A tyrosine sat on a loop just beyond the end of a helix, offering a broad ring to pack against and a hydroxyl for hydrogen bonding. It belonged to the target, proteasome subunit alpha type-3, and marked one edge of a mostly helical site with aromatic, aliphatic and charged side chains.

The target sequence: MSTIGTGYDLSASQFSPDGRVFQIDYASKAVEKSGTVIGIRGKDAVVLAVEKIITSKLYEPDAGGRIFTIEKNIGMAVAGLVADGNFVADIARQEAANYRQQFEQAIPLKHLCHRVAGYVHAYTLYSAVRPFGLSIILASWDEVEGPQLYKIEPSGSSFGYFACASGKAKQLAKTEMEKLKMDMRTDELVESAGEIIYKVHDELKDKDFRFEMGLVGRVTGGLHLINPSELTEKARKAGDAANKDEDSDNETH

The starting design, a 65-residue minibinder: DKDKEIRAELFQLFRELLELADDNDAASKEAKKALAEEFKALAKKYPGSNSDRLIKFVDAIAKRR

Folding the sequences together gives this model.
């Protein structure tokens, strides 16, 4: 018999009158302990950005990825349990492939969001399984629909956003996002994402992290790219510079 | 390429089973049982990284009353 909180321990973690709600609370706690993830819509692009907290230098740099490409024009970022993220990414890829096979068109992001949210919700309905320990952010861009951004909660509830956040610094990230301009150009967009992630990183509690991003937009030719070299470095430099300016804002002026 | 075809077949069985999940007439119960057995046989023959979790899920749908 598995231990409490694993989703396989049906005897201990489900003695509340509403065992399904109890398991959703555990899923939400897994999200709250995860490094921060954000999504932001710009004028012609959408960025997904992640605070990838580093616990060991022995892992490969891309171990435990939190950003996935679902379809050519669709990215997904997660906060929570990485293995659950891989599982849901596979579900999303199969839905996108099925849609393309059946309709000979790319799946609209809203439709993909509803299908994925349906699977997430279904995993909350059966006591023999556990809910996914994920918050899921989906992003796309094309010439017809423009930039789009959706978030799915562990319950399966979903909404569209101009900017959204999940993970351990969700509230601080949301506060910073309220300062953003609408319709940012891509350079401003990625720099803002870098500034937010670097600002919300808690250096006292979490010693080290890596900024990672996904980007989809006109600048990428409609392709979702993970860590595109120049723009990712621009975001990292903007985040690092903003922290150094704040810390070393000198007394001279 | 064969892995892509097998994954597509597994996913199709999974989707069909989920679409029947709330249907509880006799024909639907037999269809869910048959789909779950077909899914499990194929998943055990060609195991993936999440086969065990998927098998538990399809069993739960087929056994729901």
């Amino acid at each position: 018999m598995s231990t409490i909180g694993t989703g396989y321990d049906l005897s201990a973690s489900q003695f509340s009158p509403d065992g399904r709600v109890f398991q959703i609370d555990y899923a939400s706690k897994a999200v709250e302990k995860s490094g921060t993830v954000i999504g932001i819509r710009g004028k012609d692009a959408v960025v997904l950005a992640v605070e990838k907290i580093i616990t060991s230098k022995l892992y490969e740099p891309d171990a435990g990825g939190r950003i996935f490409t679902i379809e050519k024009n669709i990215g997904m970022a997660v906060a929570g349990l990485v293995a659950d993220g891989n599982f849901v990414a596979d579900i999303a890829r199969q839905e996108a492939a099925n849609y393309r096979q059946q309709f000979e068109q790319a799946i609209p992001l809203k439709h993909l969001c509803h299908r994925v949210a349906g699977y997430v919700h279904a995993y909350t309905l059966y006591s023999a399984v556990r809910p996914f320990g994920l918050s899921i952010i989906l992003a796309s861009w094309d010439e017809v629909e423009g930039p789009q951004l959706y978030k799915i909660e562990p319950s399966g509830s979903s909404f569209g956003y101009f900017a959204c956040a999940s993970g351990k610094a969700k509230q601080l990230a949301k506060t910073e996002m309220e300062k953003l301009k609408m319709d940012m150009r891509t350079d401003e967009l990625v720099e803002s994402a870098g500034e937010i992630i670097y600002k919300v990183h808690d250096e006292l509690k979490d010693k080290d992290f890596r900024f990672e991003m996904g980007l989809v937009g006109r600048v990428t030719g409609g392709l979702h790219l993970i860590n595109p070299s120049e723009l990712t470095e621009k975001a990292r430099k903007a985040g690092d510079a903003a922290n150094k300016d704040e810390d070393s804002d000198n007394e001279t002026h | 390429d064969k892995d892509k075809e097998i994954r597509a077949e597994l996913f199709q069985l999974f989707r069909e089973l989920l679409e029947l999940a709330d249907d509880n007439d006799a024909a639907s119960k037999e269809a869910k049982k048959a789909l779950a057995e077909e899914f499990k046989a194929l998943a055990k023959k060609y195991p993936g990284s999440n086969s065990d979790r998927l098998i538990k899920f399809v069993d739960a749908i087929a056994k729901r009353r």

Every structure and outcome here came from a prediction model, and real binding may differ. Each variant was made from the running best and compared with it, beginning with the starting design, which the model could not place on the target with confidence.

The first substitution was S51N, in a binder loop. With no reliable pose, Ser51 had no contacts to speak of. Scored against the target, the variant showed essentially no change in predicted affinity. Its placement was just as uncertain, so the result said little about the position, and the starting design stayed.

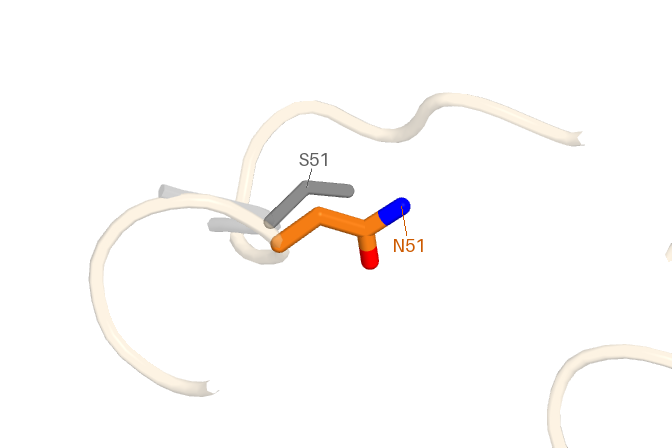
S51N, with no target residue near enough to draw; in the close-ups, old side chains are gray, new ones orange and target residues blue. Dashes in these pictures mark polar contacts in a single prediction; a bond that most other predictions lack is treated as absent in the text.

L18V shortened a side chain in the binder's first helix, where Leu18 likewise had no dependable contacts. The L18V variant was predicted to bind more strongly, and it became the running best. The model now settled on a pose, with Val18 resting against the target's Tyr119. Valine is still hydrophobic but has less reach than leucine, which may have let the two helices sit closer together.

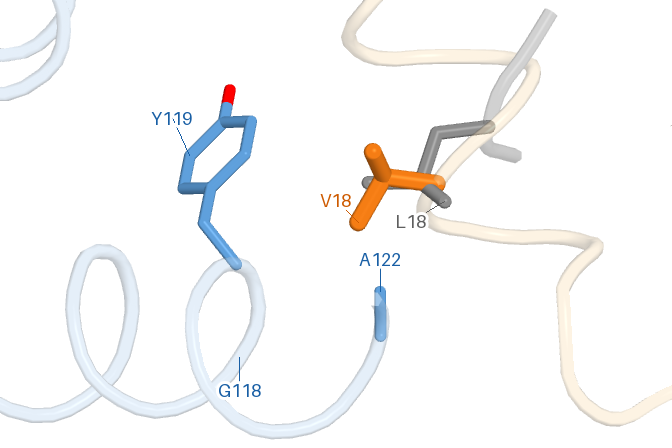
L18V, with the target's Gly118, Tyr119 and Ala122.

F57M and A60G came together in the binder's third helix. Phe57 lay against the target's Ala122, Tyr123, Tyr126 and Val129, while Ala60 touched Tyr126, the loop tyrosine. Introducing the pair sharply lowered predicted affinity, and no reliable pose remained. Methionine lacks a flat ring and glycine tends to loosen a helix, so either could have been responsible.

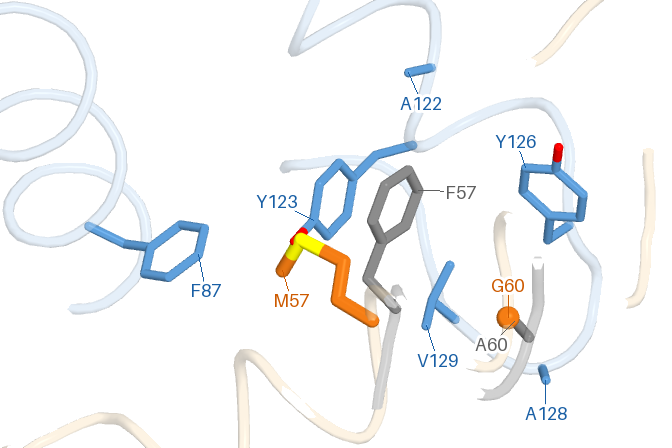
F57M and A60G laid onto the earlier pose, with the target's Ala122, Tyr123, Tyr126 and Val129.

F57Y added just a hydroxyl to the ring that occupied this same patch. The binder with F57Y fell far short of the running best in the prediction, and could no longer be placed with confidence. The pocket may have had no room for the extra oxygen, or no partner to make up for the water it would shed on burial.

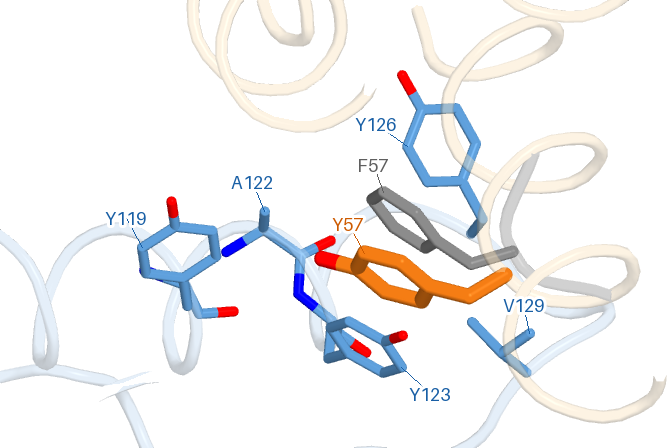
F57Y laid onto the earlier pose, with the target's Tyr119, Ala122, Tyr123, Tyr126 and Val129.

The next variant combined R53K with A60M, both in the third helix. Arg53 formed a salt bridge with the target's Asp84 and packed against Phe87 and Phe132, despite the positive charge of the target's Arg130 nearby. Ala60 touched Tyr126. The variant showed a large loss in computed affinity, and the pose became uncertain. Lysine keeps the charge but lacks arginine's flat guanidinium group, while methionine needs much more room than alanine. Their effects could not be separated.

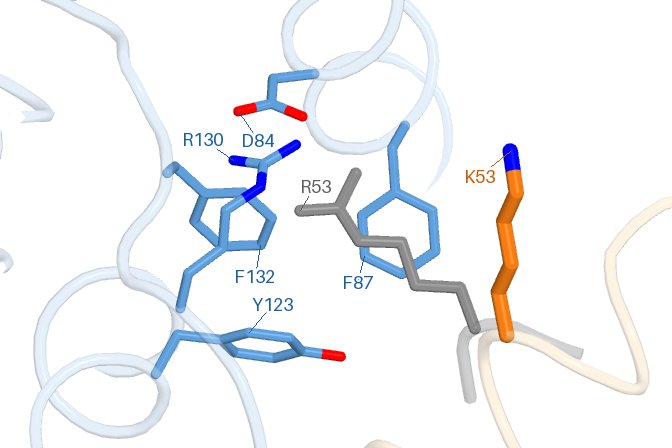
R53K laid onto the earlier pose, with the target's Asp84, Phe87, Arg130 and Phe132.

R53M then changed the arginine alone, replacing Asp84's partner with a long, neutral side chain. This variant was predicted to bind less strongly, and it had no dependable pose. Methionine can pack against aromatic rings but cannot form a salt bridge. Relieving any repulsion from Arg130 apparently did not make up for what arginine had supplied.

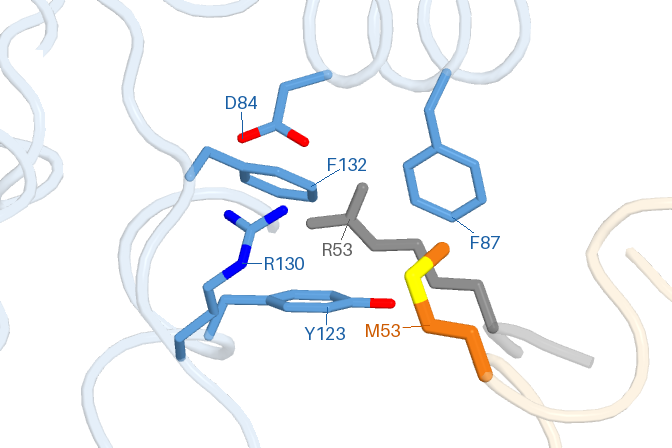
R53M, with the target's Asp84, Phe87, Tyr123, Arg130 and Phe132.

K32F and A60F put two aromatic rings near the target's Tyr126. Lys32, in the binder's second helix, only grazed that tyrosine, while Ala60 sat against it. Introducing them greatly reduced predicted affinity and left the binder without a settled position. Crowding around Tyr126 was one possible cause. Glycine, methionine and phenylalanine at position 60 had all now appeared in variants predicted to be weaker, though always alongside another substitution.

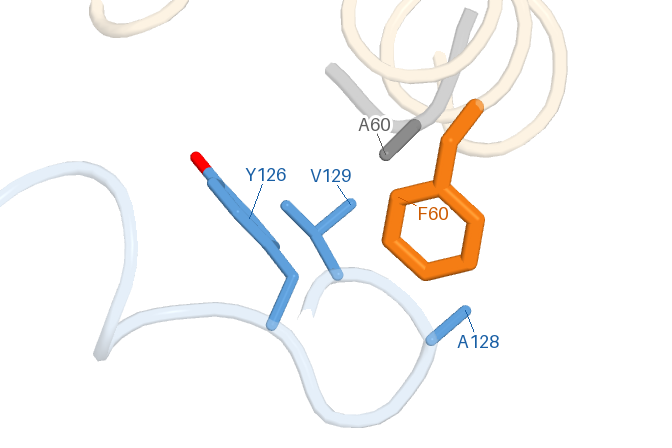
A60F, with the target's Tyr126, Ala128 and Val129.

R15S replaced a long, charged side chain in the first helix with a small polar one. Arg15 packed against the target's Glu95 and formed a salt bridge with it, but also lay close to the target's Arg115. The binder with R15S was predicted to outbind the running best by a wide margin, and took its place.

Ser15 made hydrogen bonds to Arg115 and Tyr119. Elsewhere, the binder's Ser51 took over from Asn50 against Phe87, Arg53 gained packing and a backbone hydrogen bond with Tyr123, and Lys56 eased away from Val129. Removing a like charge and adding short hydrogen bonds seemed to be worth more than the salt bridge, which, if exposed to water, may have contributed little.

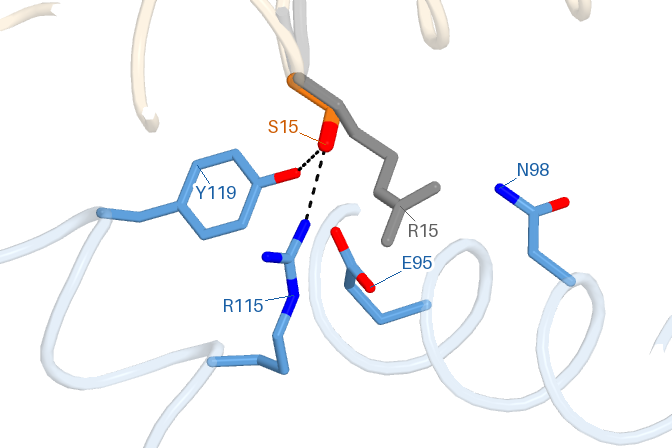
R15S, with the target's Glu95, Asn98, Arg115 and Tyr119.

F11D lay a helical turn away, where the binder's Phe11 spread across the target's Ile91, Gln94, Glu95 and Tyr119. Scored against the target, it showed a steep loss in predicted affinity, with no trustworthy pose. Aspartate could not cover the surface that the ring had, and it would have brought a negative charge close to Glu95.

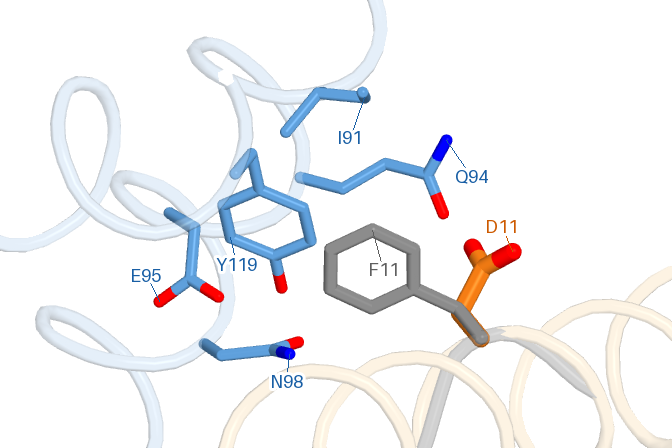
F11D laid onto the earlier pose, with the target's Ile91, Gln94, Glu95 and Tyr119.

S51Y returned to the binder loop, where Ser51 now touched the target's Phe87. The S51Y variant was expected to bind much less strongly. Tyr51 found no steady contact with the target, and Arg53 lost its packing against Tyr123 and Arg130. The ring may have been too large for the serine's spot, disturbing the arginine nearby. The earlier, neutral asparagine was a smaller change, made before there was a settled interface to disturb.

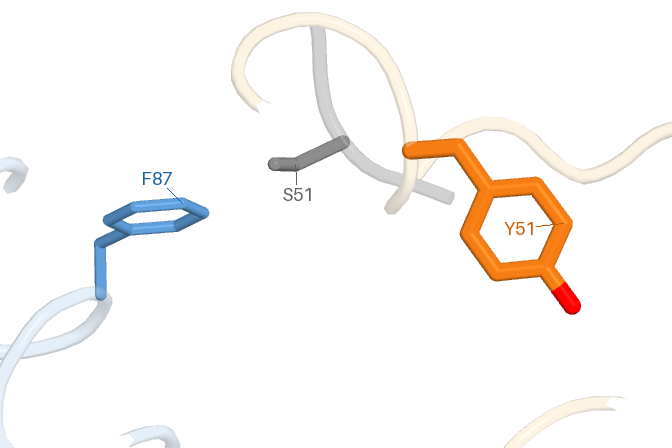
S51Y, with the target's Phe87.

K56Y changed a third-helix lysine that only brushed the target's Val129. Introducing it lowered modelled affinity severely, and the binder's placement became unreliable. So light a contact did not explain so large an effect.

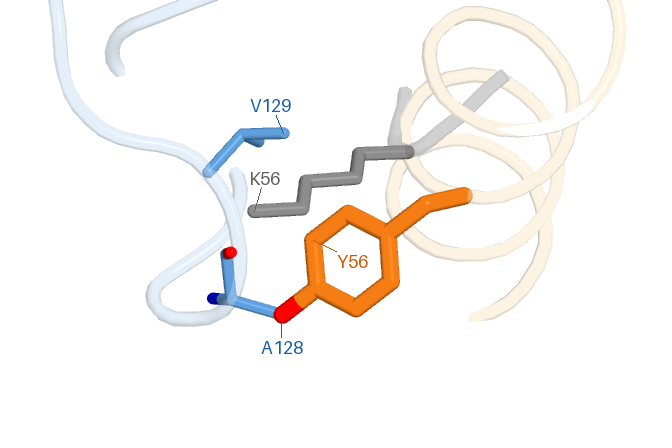
K56Y laid onto the earlier pose, with the target's Ala128 and Val129.

A21S and F57L were tried as a pair. Ala21, in the binder's first helix, packed against the target's Ala122 and made a backbone hydrogen bond with Tyr126. Phe57 still lay against Ala122, Tyr123, Tyr126 and Val129. The binder with both was predicted to underperform the running best by a long way. Ser21 kept the hydrogen bond but lost the packing, while Leu57 reached the same partners as the ring had. The binder's Phe14 also lost Ile91 and Tyr123, and Asp22 lost Leu125. The interface seemed to have loosened, though this variant could not show which substitution was the cause.

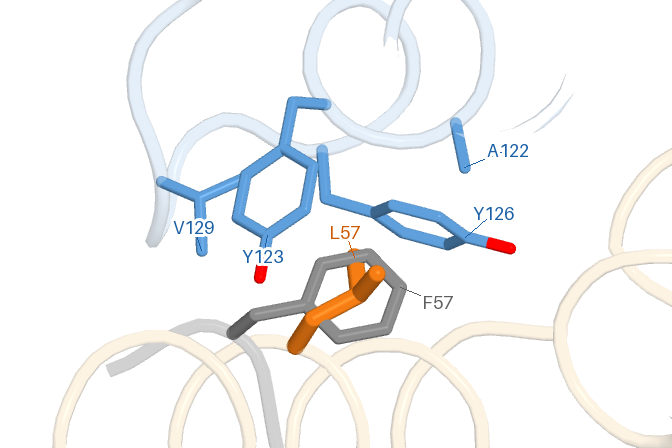
F57L, with the target's Ala122, Tyr123, Tyr126 and Val129.

F14I exchanged a first-helix ring for a branched aliphatic side chain. Phe14 packed against the target's Ile91, Tyr119 and Tyr123. The variant showed a large loss in expected affinity. Ile14 reached only Tyr119, the binder's Phe11 lost Glu95 and Tyr119, and Val18 shifted from Ala122 toward Gly118. Isoleucine was probably too short to fill the space, leaving the helix seated differently.

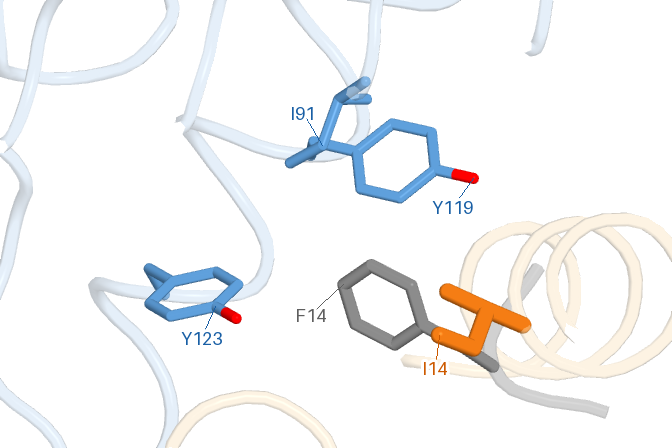
F14I, with the target's Ile91, Tyr119 and Tyr123.

V18A and A21E shrank one first-helix residue and enlarged another. Val18 touched the target's Tyr119 and Ala122, and Ala21 had its packing with Ala122 and its backbone bond to Tyr126. This variant was predicted to bind far less strongly, and the model found no convincing pose. Alanine may have left a gap at position 18, or glutamate may have forced charge and bulk into a close fit at position 21.

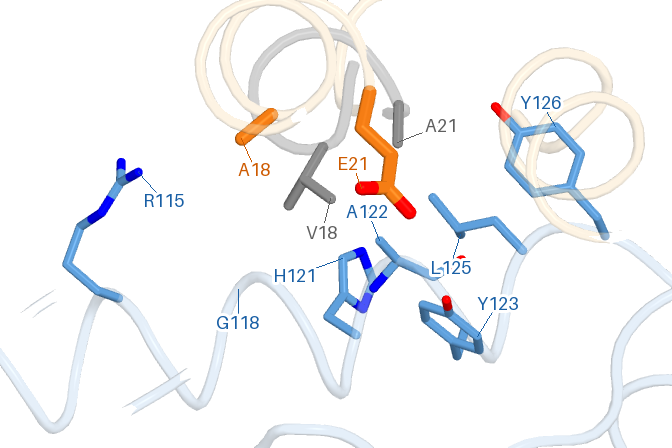
V18A and A21E laid onto the earlier pose, with the target's Gly118, His121, Ala122, Leu125 and Tyr126.

F57L was next made alone, removing the ring from the patch formed by Ala122, Tyr123, Tyr126 and Val129. Introducing it greatly lowered predicted affinity. Leu57 again touched all those target residues, yet the binder's Phe14 lost Ile91 and Tyr123, and Ala21 lost Ala122. F57L was therefore enough to cause a large predicted loss without A21S. Keeping the same neighbours was not the same as keeping the fit, and the ring probably helped hold the first helix in position too.

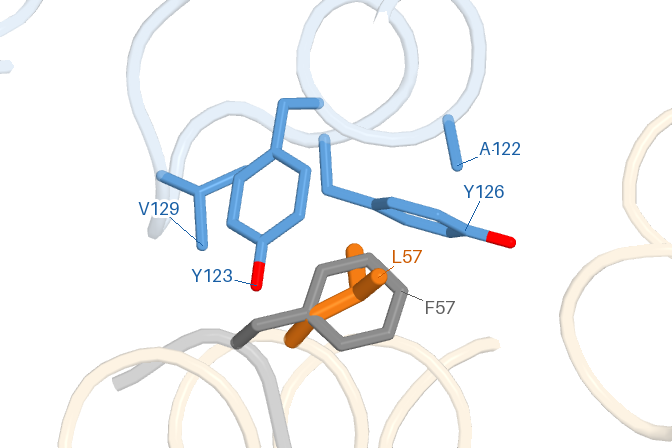
F57L, with the target's Ala122, Tyr123, Tyr126 and Val129.

E19D and R64D placed aspartates in the binder's first helix and its tail. Glu19 formed a salt bridge with the target's Arg115, and Arg64 lay against Tyr126. The binder with both was predicted to outbind the running best, and the pair was carried forward. Asp19 kept the salt bridge, Asp64 kept the Tyr126 contact, and the binder's Lys32 gained a hydrogen bond to Tyr126. A shorter, less floppy partner for Arg115 may have helped, as may the change around the tyrosine, but neither substitution was tested alone.

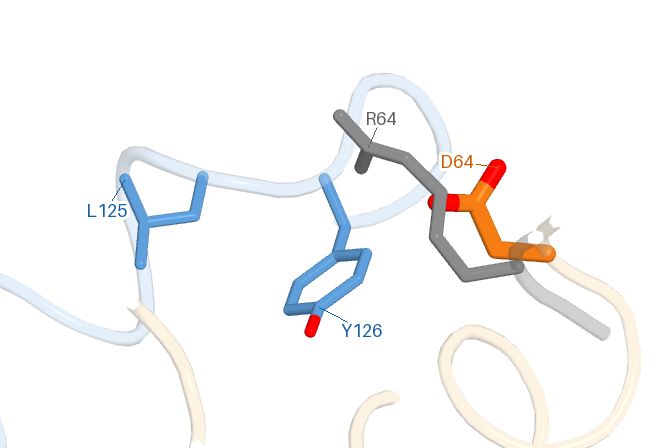
R64D, with the target's Leu125 and Tyr126.

N50D was then paired with F57L. Asn50, in a binder loop, had no steady target contact, while Phe57 now packed against Ala122, Tyr123 and Tyr126. Scored against the target, the variant showed a loss in predicted affinity and was set aside. Asp50 found no lasting partner either. Leu57 kept the ring's neighbours and added Val129, but Phe14 again lost Ile91 and Tyr123, and Ala21 lost Ala122. That recurring pattern pointed to the leucine, although an effect of N50D could not be excluded.

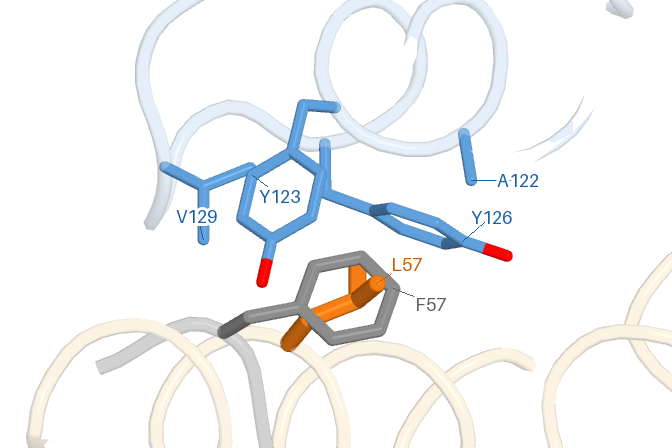
F57L, with the target's Ala122, Tyr123, Tyr126 and Val129.

The best design overall carried L18V, R15S, E19D and R64D. It had a confidently modelled interface and was predicted to bind far more strongly than the start.

Its sequence: DKDKEIRAELFQLFSELVDLADDNDAASKEAKKALAEEFKALAKKYPGSNSDRLIKFVDAIAKDR

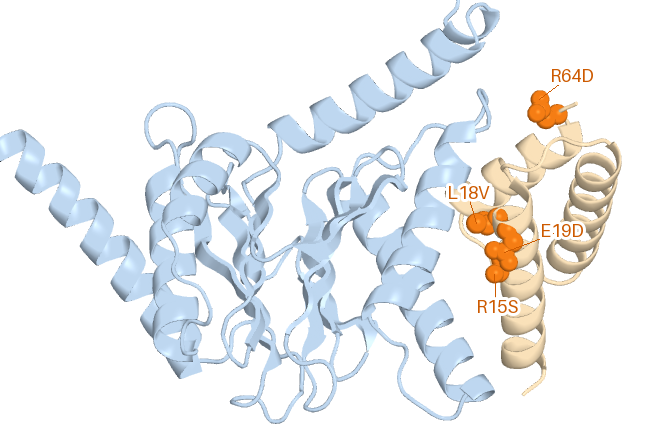
The final complex, with the target pale blue, the binder pale orange and the side chains that differ from the start as orange spheres.

The predictions favored a binder with three phenylalanines at its interface: Phe11 over the target's Ile91, Gln94, Glu95 and Tyr119, Phe14 against Ile91, Tyr119 and Tyr123, and Phe57 against Ala122, Tyr123 and Tyr126. At position 57, even tyrosine and leucine were poor replacements. Where the binder met Tyr119 and Ala122, the model preferred valine to leucine at position 18, with a small alanine beside it at 21.

Around this core, the target's Arg115 was best served by a small hydrogen-bonding residue at binder position 15 and an acid at 19. The target's Asp84, with Phe87 and Phe132 nearby, suited an arginine at 53, backed by Ser51 and Leu54 against Phe87. The binder's Asp22 met His121 and Leu125, while Lys32, Ala60, Ile61 and Asp64 gathered around Tyr126, though their separate contributions remained unknown.

The predictions argued against placing a positive charge beside Arg115, trading the core rings for smaller or more polar side chains, removing the charge at 53, or adding tyrosines at binder positions 51 and 56. More tentatively, they favored leaving position 60 as alanine, small and close against the target's Tyr126.